The target is a putative phage head-tail adaptor, or possibly one domain of it.

Target sequence: MNIGKMRHRIALKKPIIGEDVGFGSVIEWKNVGSVWAEFLKQRITPSAIIGDGTAVLITQGIRIRPREIEKGWHVEENGRTYKVIDVDRSDPAVYVLTTEAVET

Starting binder: SRMMRRIDRTERRLRRLLRELRKAKSNREFIRILRKMGKELARLLEAYEKQYGDKQLVREVKQRMKNALISTARDAMRVVNGILAILRRAVRNN

In silico complex, binder last:
């Protein structure tokens, strides 16, 4: 992985448990920094739904240099937000995040 | 039944608040709407407890509410739907 392939600048947001609103606690998002990233080809996976149709799950692979990152964090770029659902740390030189888009 | 009608009215109010929640423009507005939803659920739980005296169910529901985490309108909807389902089932068994 070199700088030429990591063309995306992303912000990393950590979930912090915030105010209790009476039926749950609100998640507050702490900005912990920005990093360069490579966005991989999106994957489309069939997903069962309750009801009349078939839904798909679209996941976005994101490669970053090793650093603190956990399942449940957000990755933000150009007004788009992705939730980290898995972190593959098998390669010591690069982490691969599996993410899904968060609708706003 | 009278409690079932109250649950239905509360659900209608909560669905209106959920529509507002999806349109919230700021974190402050998001939290304010969530607090309103929390008050609606608290009133419903109080009414349920008053009518049936079922302190154990109310305690269990309150514990589930205390443990819930809310980041999006979808999260709020999931929590609300779960609580209403629990209450409807309990009312049918009374």
């Amino acid at each position: 992985m070199n700088i030429g392939k990591m063309r995306h600048r992303i912000a990393l947001k950590k979930p912090i448990i915030g105010e209790d609103v009476g039926f749950g606690s609100v998640i507050e998002w702490k900005n912990v920094g920005s990093v360069w990233a490579e966005f991989l080809k999106q994957r489309i996976t069939p997903s069962a739904i309750i009801g009349d149709g078939t839904a798909v799950l679209i996941t976005q692979g994101i490669r970053i240099r090793p650093r603190e990152i956990e399942k449940g964090w957000h990755v933000e770029e150009n007004g788009r937000t992705y939730k980290v659902i898995d972190v593959d740390r098998s390669d010591p030189a690069v982490y691969v995040l599996t993410t899904e888009a968060v609708e706003t | 039944s009278r409690m079932m009608r109250r649950i239905d009215r509360t659900e209608r109010r909560l669905r209106r608040l959920l529509r507002e929640l999806r349109k919230a423009k700021s974190n402050r507005e998001f939290i304010r709407i969530l607090r309103k939803m929390g008050k609606e659920l608290a009133r419903l739980l109080e009414a349920y407890e008053k009518q049936y005296g079922d302190k154990q169910l109310v305690r269990e529901v309150k514990q589930r509410m205390k443990n819930a985490l809310i980041s999006t309108a979808r999260d709020a909807m999931r929590v609300v739907n779960g609580i209403l389902a629990i209450l409807r089932r309990a009312v049918r068994n009374n």

All structures and binding outcomes here are computed predictions, and none comes from an assay.

The first design puts proline in place of Leu69, in a loop of the binder, and is predicted to underperform the starting binder. Leucine lies against the target's Ile17 and Ile27, while proline reaches only Ile27. The binder's Ser71 picks up a contact with the target's Trp29, but that apparently cannot make up for a shorter hydrophobic side chain and a more constrained backbone. The starting binder remains the running best.

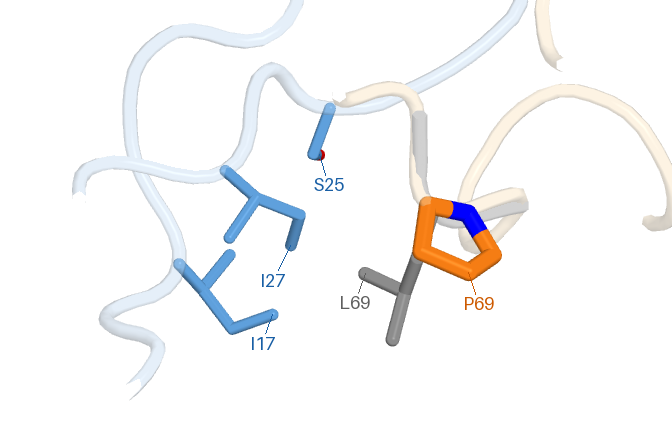
Proline in place of Leu69 near the target's Ile17, Ser25 and Ile27, with the old side chain in gray, the new one in orange and target residues in blue. These views use one predicted model apiece and draw its polar contacts as dashes; the text goes by what most predictions agree on, which may be fewer bonds.

Taken alone, valine in place of Arg35, in the binder's second helix, may well bind the target as tightly as the running best. Arginine forms a salt bridge with the target's Glu19 and rests against its Val21. Valine gives up the bridge and keeps the hydrophobic contact, which suggests that the charge pair adds little. The change is not kept.

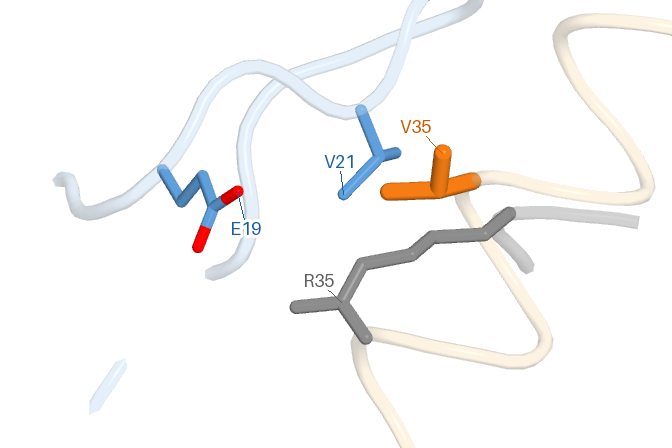
Valine in place of Arg35, beside the target's Glu19 and Val21.

For lysine in place of Arg35, predicted binding is steady. Like arginine, lysine has a long hydrocarbon stem with a positive tip, and it preserves both the salt bridge to the target's Glu19 and the contact with Val21. It also lies closely along Glu19, with no evident benefit. Arginine stays.

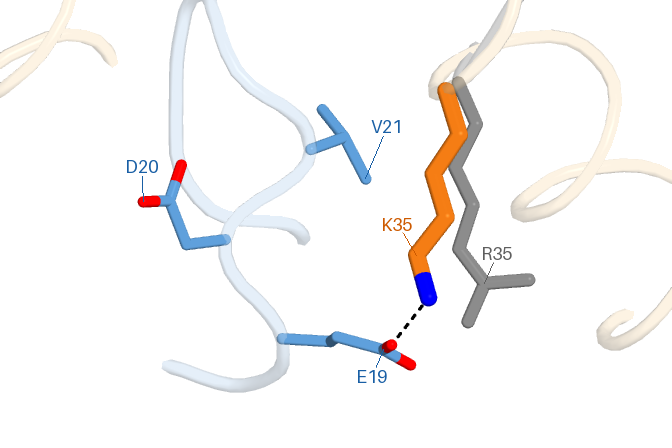
Lysine in place of Arg35, with the target's Glu19, Asp20 and Val21.

Assuming the binder acquires glutamine in place of Arg74, in its fourth helix, the complex is expected to be about as stable as before. In this pose the arginine only grazes the target's Glu103, and glutamine makes no lasting contact, so there seems to be little to lose. The running best is unchanged.

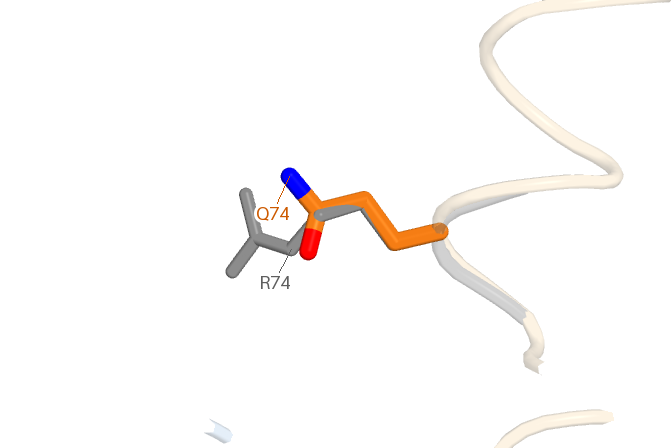
Glutamine in place of Arg74, with the old binder laid onto the new pose and no target residue near enough to draw.

The bottom line on lysine in place of Leu34, in the second helix, is improved predicted binding. Leucine sits against the target's Val21 and Phe23. Lysine keeps both contacts and adds a hydrogen bond to the backbone of the target's Ser25. This probably suits a target loop that offers greasy side chains next to exposed backbone: lysine's stem serves the former and its amine the latter.

The whole pose shifts as well. The binder's Arg22 gains a salt bridge with Glu103, its Asn27 hydrogen bonds to the backbone of the target's Ile27, and its Ser71 meets Trp29. In exchange, the binder's Met65 leaves Phe23, its Ala68 loses a backbone hydrogen bond with Ser25, and its Leu69 leaves Ile17. The gain may therefore come from the new arrangement as much as from the lysine's own bond. This design becomes the running best.

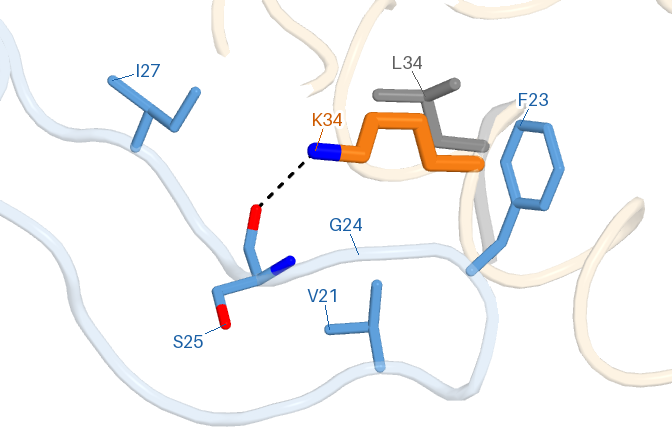
Lysine in place of Leu34, with the old binder laid onto the new pose, near the target's Val21, Phe23, Gly24, Ser25 and Ile27.

After proline goes in place of Gly82, in the fourth helix, the binder is predicted to bind far more loosely. The glycine has no lasting contact with the target, yet the variant cannot be placed on the target with confidence. Proline can disturb a helix, but the contacts themselves offer no explanation. The change is set aside.

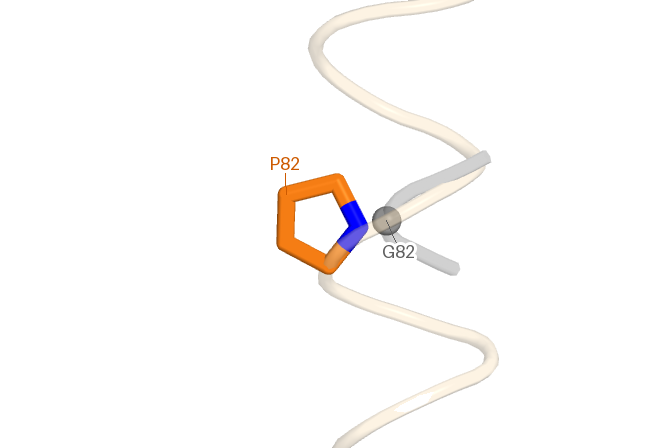
Proline in place of Gly82, with no target residue close enough to show.

With alanine in place of Gly38, in the second helix, the binder is computed to fall far short of the running best. Glycine just skims the target's Val21, Gly22 and Phe23, and with alanine no reliable binding pose emerges. A reasonable inference is that the target loop passes so close that even a methyl group crowds it. Glycine stays.

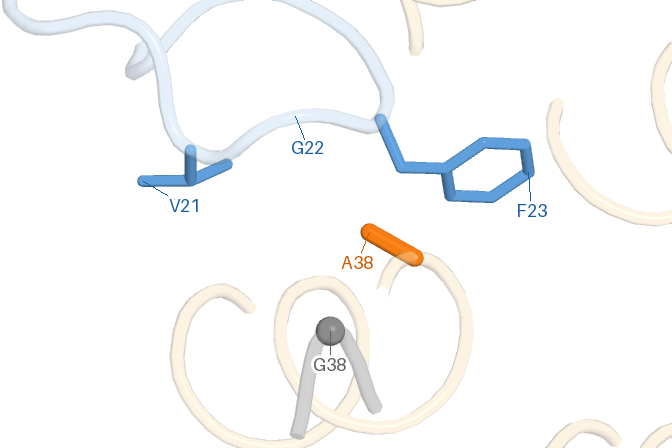
Alanine in place of Gly38, facing the target's Val21, Gly22 and Phe23.

On its own, glutamate in place of Met77, in the fourth helix, may well bind the target more tightly than the running best. Methionine only brushes the target's Gly51, and glutamate has no steady partner, so direct contacts do not account for the gain. A charged side chain may simply suit this spot better than a hydrophobic one with little to cover. The new running best carries Lys34 and Glu77.

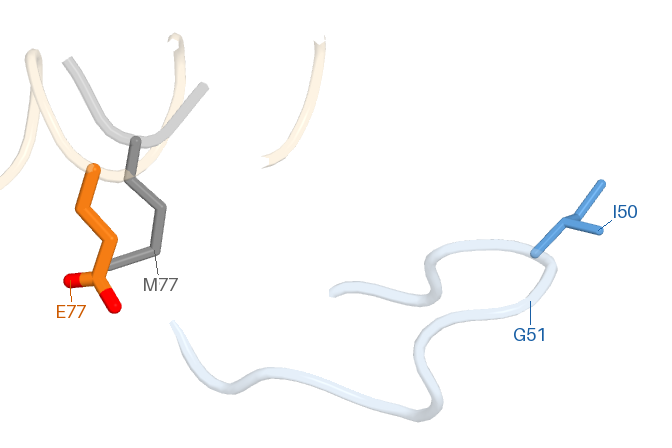
Glutamate in place of Met77, near the target's Ile50 and Gly51.

For proline in place of Val79, also in the fourth helix, predicted binding is much lower. Valine is one of several hydrophobic side chains gathered around the target's Phe23, and the proline variant has no well-defined position on the target. Proline probably both alters the fit around the ring and strains the helix, since it lacks the backbone NH that a helical hydrogen bond needs. Valine is retained.

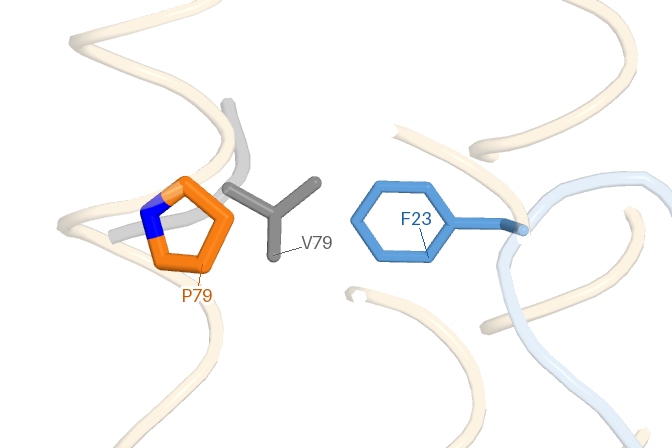
Proline in place of Val79, with the variant laid onto the earlier design's pose beside the target's Phe23.

If the binder takes isoleucine in place of Lys66, in its third helix, the modelled complex is far less stable. Lysine makes only glancing contact with the target's Asp20 and Ser25, whereas isoleucine presses against Asp20. Closer contact need not help: a hydrophobic group beside a carboxylate may displace water while giving nothing back, and the nearby positive charge is gone. The change is dropped.

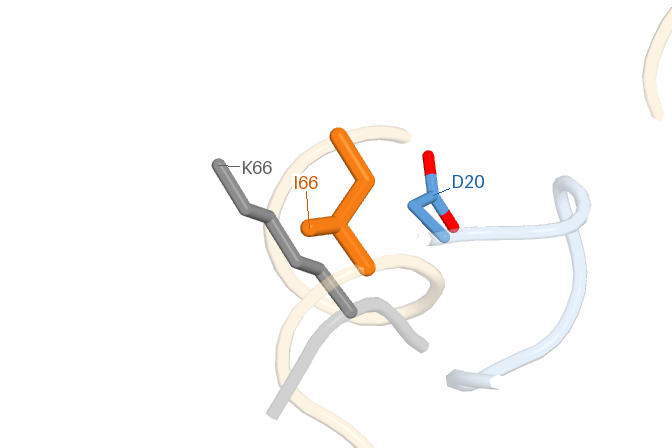
Isoleucine in place of Lys66, next to the target's Asp20.

The verdict on lysine in place of Arg22, in the first helix, is that predicted binding is unaffected. Both residues form a salt bridge with the target's Glu103, so either positive group seems to serve. The running best keeps its arginine.

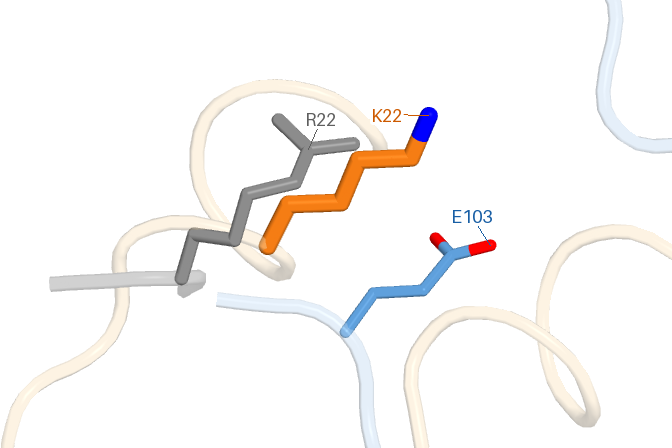
Lysine in place of Arg22, with the target's Glu103.

With glutamate in place of Arg35, the binder likely binds far more loosely. The contact with the target's Val21 survives, but the salt bridge to Glu19 goes, as does the one between the binder's Arg22 and the target's Glu103. Valine also gave up the Glu19 bridge, in an earlier background, at no apparent cost. The likelier problem is thus repulsion between the new glutamate and Glu19. Arg35 stays.

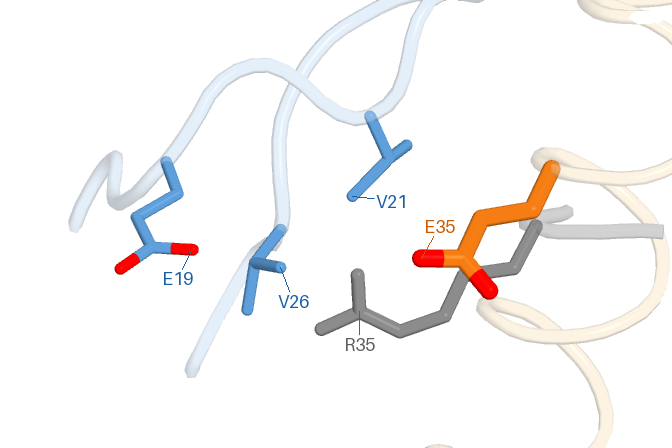
Glutamate in place of Arg35, near the target's Glu19, Val21 and Val26.

With asparagine in place of Ala76, in the fourth helix, the binder is predicted to underperform the running best by a wide margin. Alanine's methyl group sits against the target's Phe23, and with asparagine the binder finds no convincing pose. The larger, polar side chain plausibly fits badly in this snug hydrophobic spot. Alanine is kept.

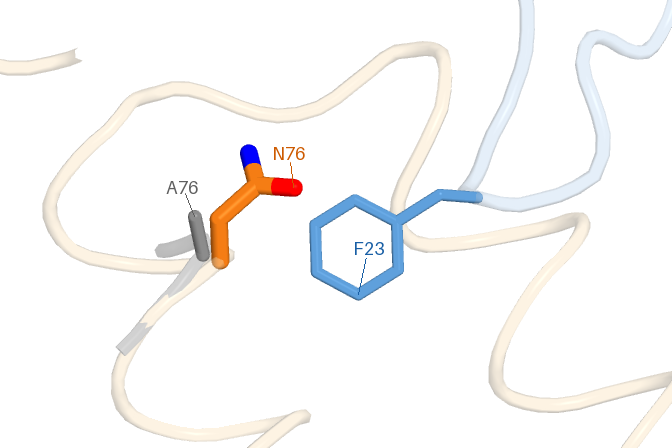
Asparagine in place of Ala76, with the variant laid onto the earlier design's pose next to the target's Phe23.

Proline in place of Gly82, now made in the binder that carries Glu77, may well bind the target more tightly than the running best. Neither glycine nor proline holds a contact with the target, and the binder's Thr72 loses its contact with the target's Lys83, so the interface does not explain the improvement. The same change fared very badly before, and the two backgrounds differ only at position 77. Its effect appears to depend on that context, though the reversal could also reflect uncertainty in the predictions. Pro82 joins the running best.

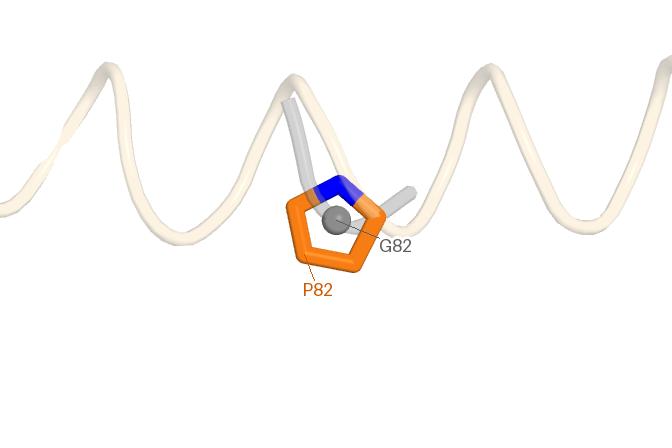
Proline in place of Gly82 in the Glu77 background, with no target residue within drawing range.

For tyrosine in place of Ser71, in the loop before the fourth helix, computed binding is far lower. Serine nestles against the target's Trp29 and hydrogen bonds to its His74, while the tyrosine variant yields no trustworthy pose. Both residues carry a hydroxyl, but tyrosine holds it at the end of a bulky ring that probably has no room here. Serine stays.

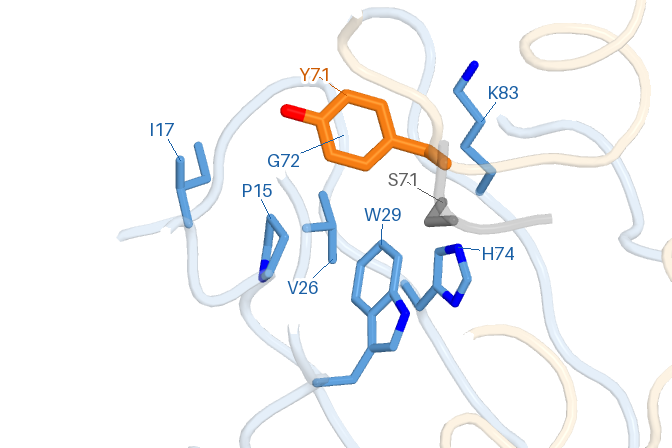
Tyrosine in place of Ser71, among target residues including Ile17, Trp29, Gly72, His74 and Lys83.

Should the binder acquire threonine in place of Leu69, the complex is expected to be much less stable. Leucine rests on the target's Ile27, and with threonine the binder's placement becomes uncertain. Threonine is shorter and more polar, and together with the earlier proline result this suggests that the position needs leucine's hydrophobic reach. The change is not kept.

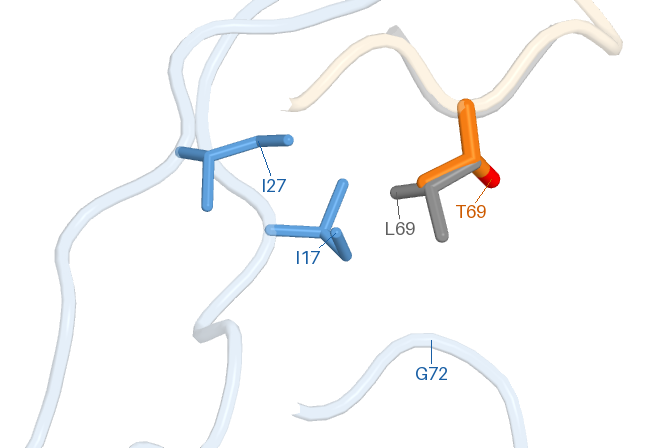
Threonine in place of Leu69, with the variant laid onto the earlier design's pose near the target's Ile17, Ile27 and Gly72.

The best design overall carries lysine in place of Leu34, glutamate in place of Met77 and proline in place of Gly82. It is predicted to bind far better than the starting binder, with a confidently modelled interface.

Final binder: SRMMRRIDRTERRLRRLLRELRKAKSNREFIRIKRKMGKELARLLEAYEKQYGDKQLVREVKQRMKNALISTARDAERVVNPILAILRRAVRNN

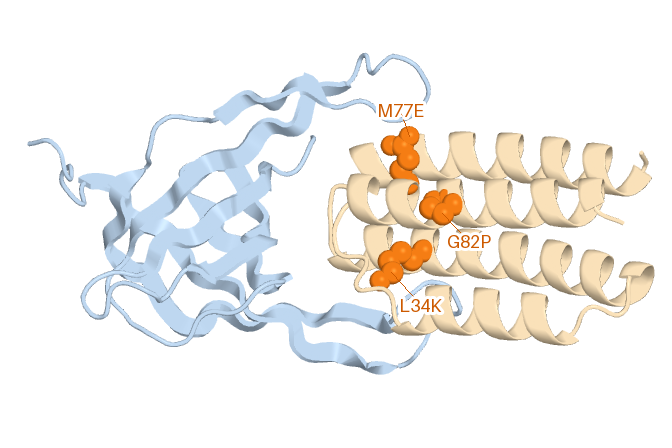
The final complex, with the target in pale blue, the binder in pale orange and the side chains that differ from the start as orange spheres.

For this target, the predictions favor a close hydrophobic fit around Phe23, supplied by the binder's Met37, Leu41, Ile70, Ala76, Val79, Val80 and the stem of Lys34, whose amine also reaches the target's backbone at Ser25. They favor glycine at binder position 38, leucine at 69 against the target's Ile27, and a small hydrogen-bonding residue at 71 beside the target's Trp29 and His74.

Around that core, the modelled binder sets positive charges against the target's acidic residues: Arg35 with Glu19, Arg22 with Glu103, Arg78 with Glu100, and Arg74 with both Glu100 and Glu103. The binder's Asp75 pairs with the target's Lys83. Lysine serves as well as arginine at 22 and 35, and valine is also tolerated at 35. Glutamine was tolerated at 74, but only before its salt bridges formed. Glu77 and Pro82 are favored for reasons the contacts do not reveal, and the proline only alongside the glutamate.

The predictions argue against added bulk at binder positions 38 and 71, a larger polar residue at 76, proline at 79, and shorter side chains at 69. They also disfavor a negative charge at 35, facing the target's Glu19, and a hydrophobic replacement for Lys66, beside its Asp20.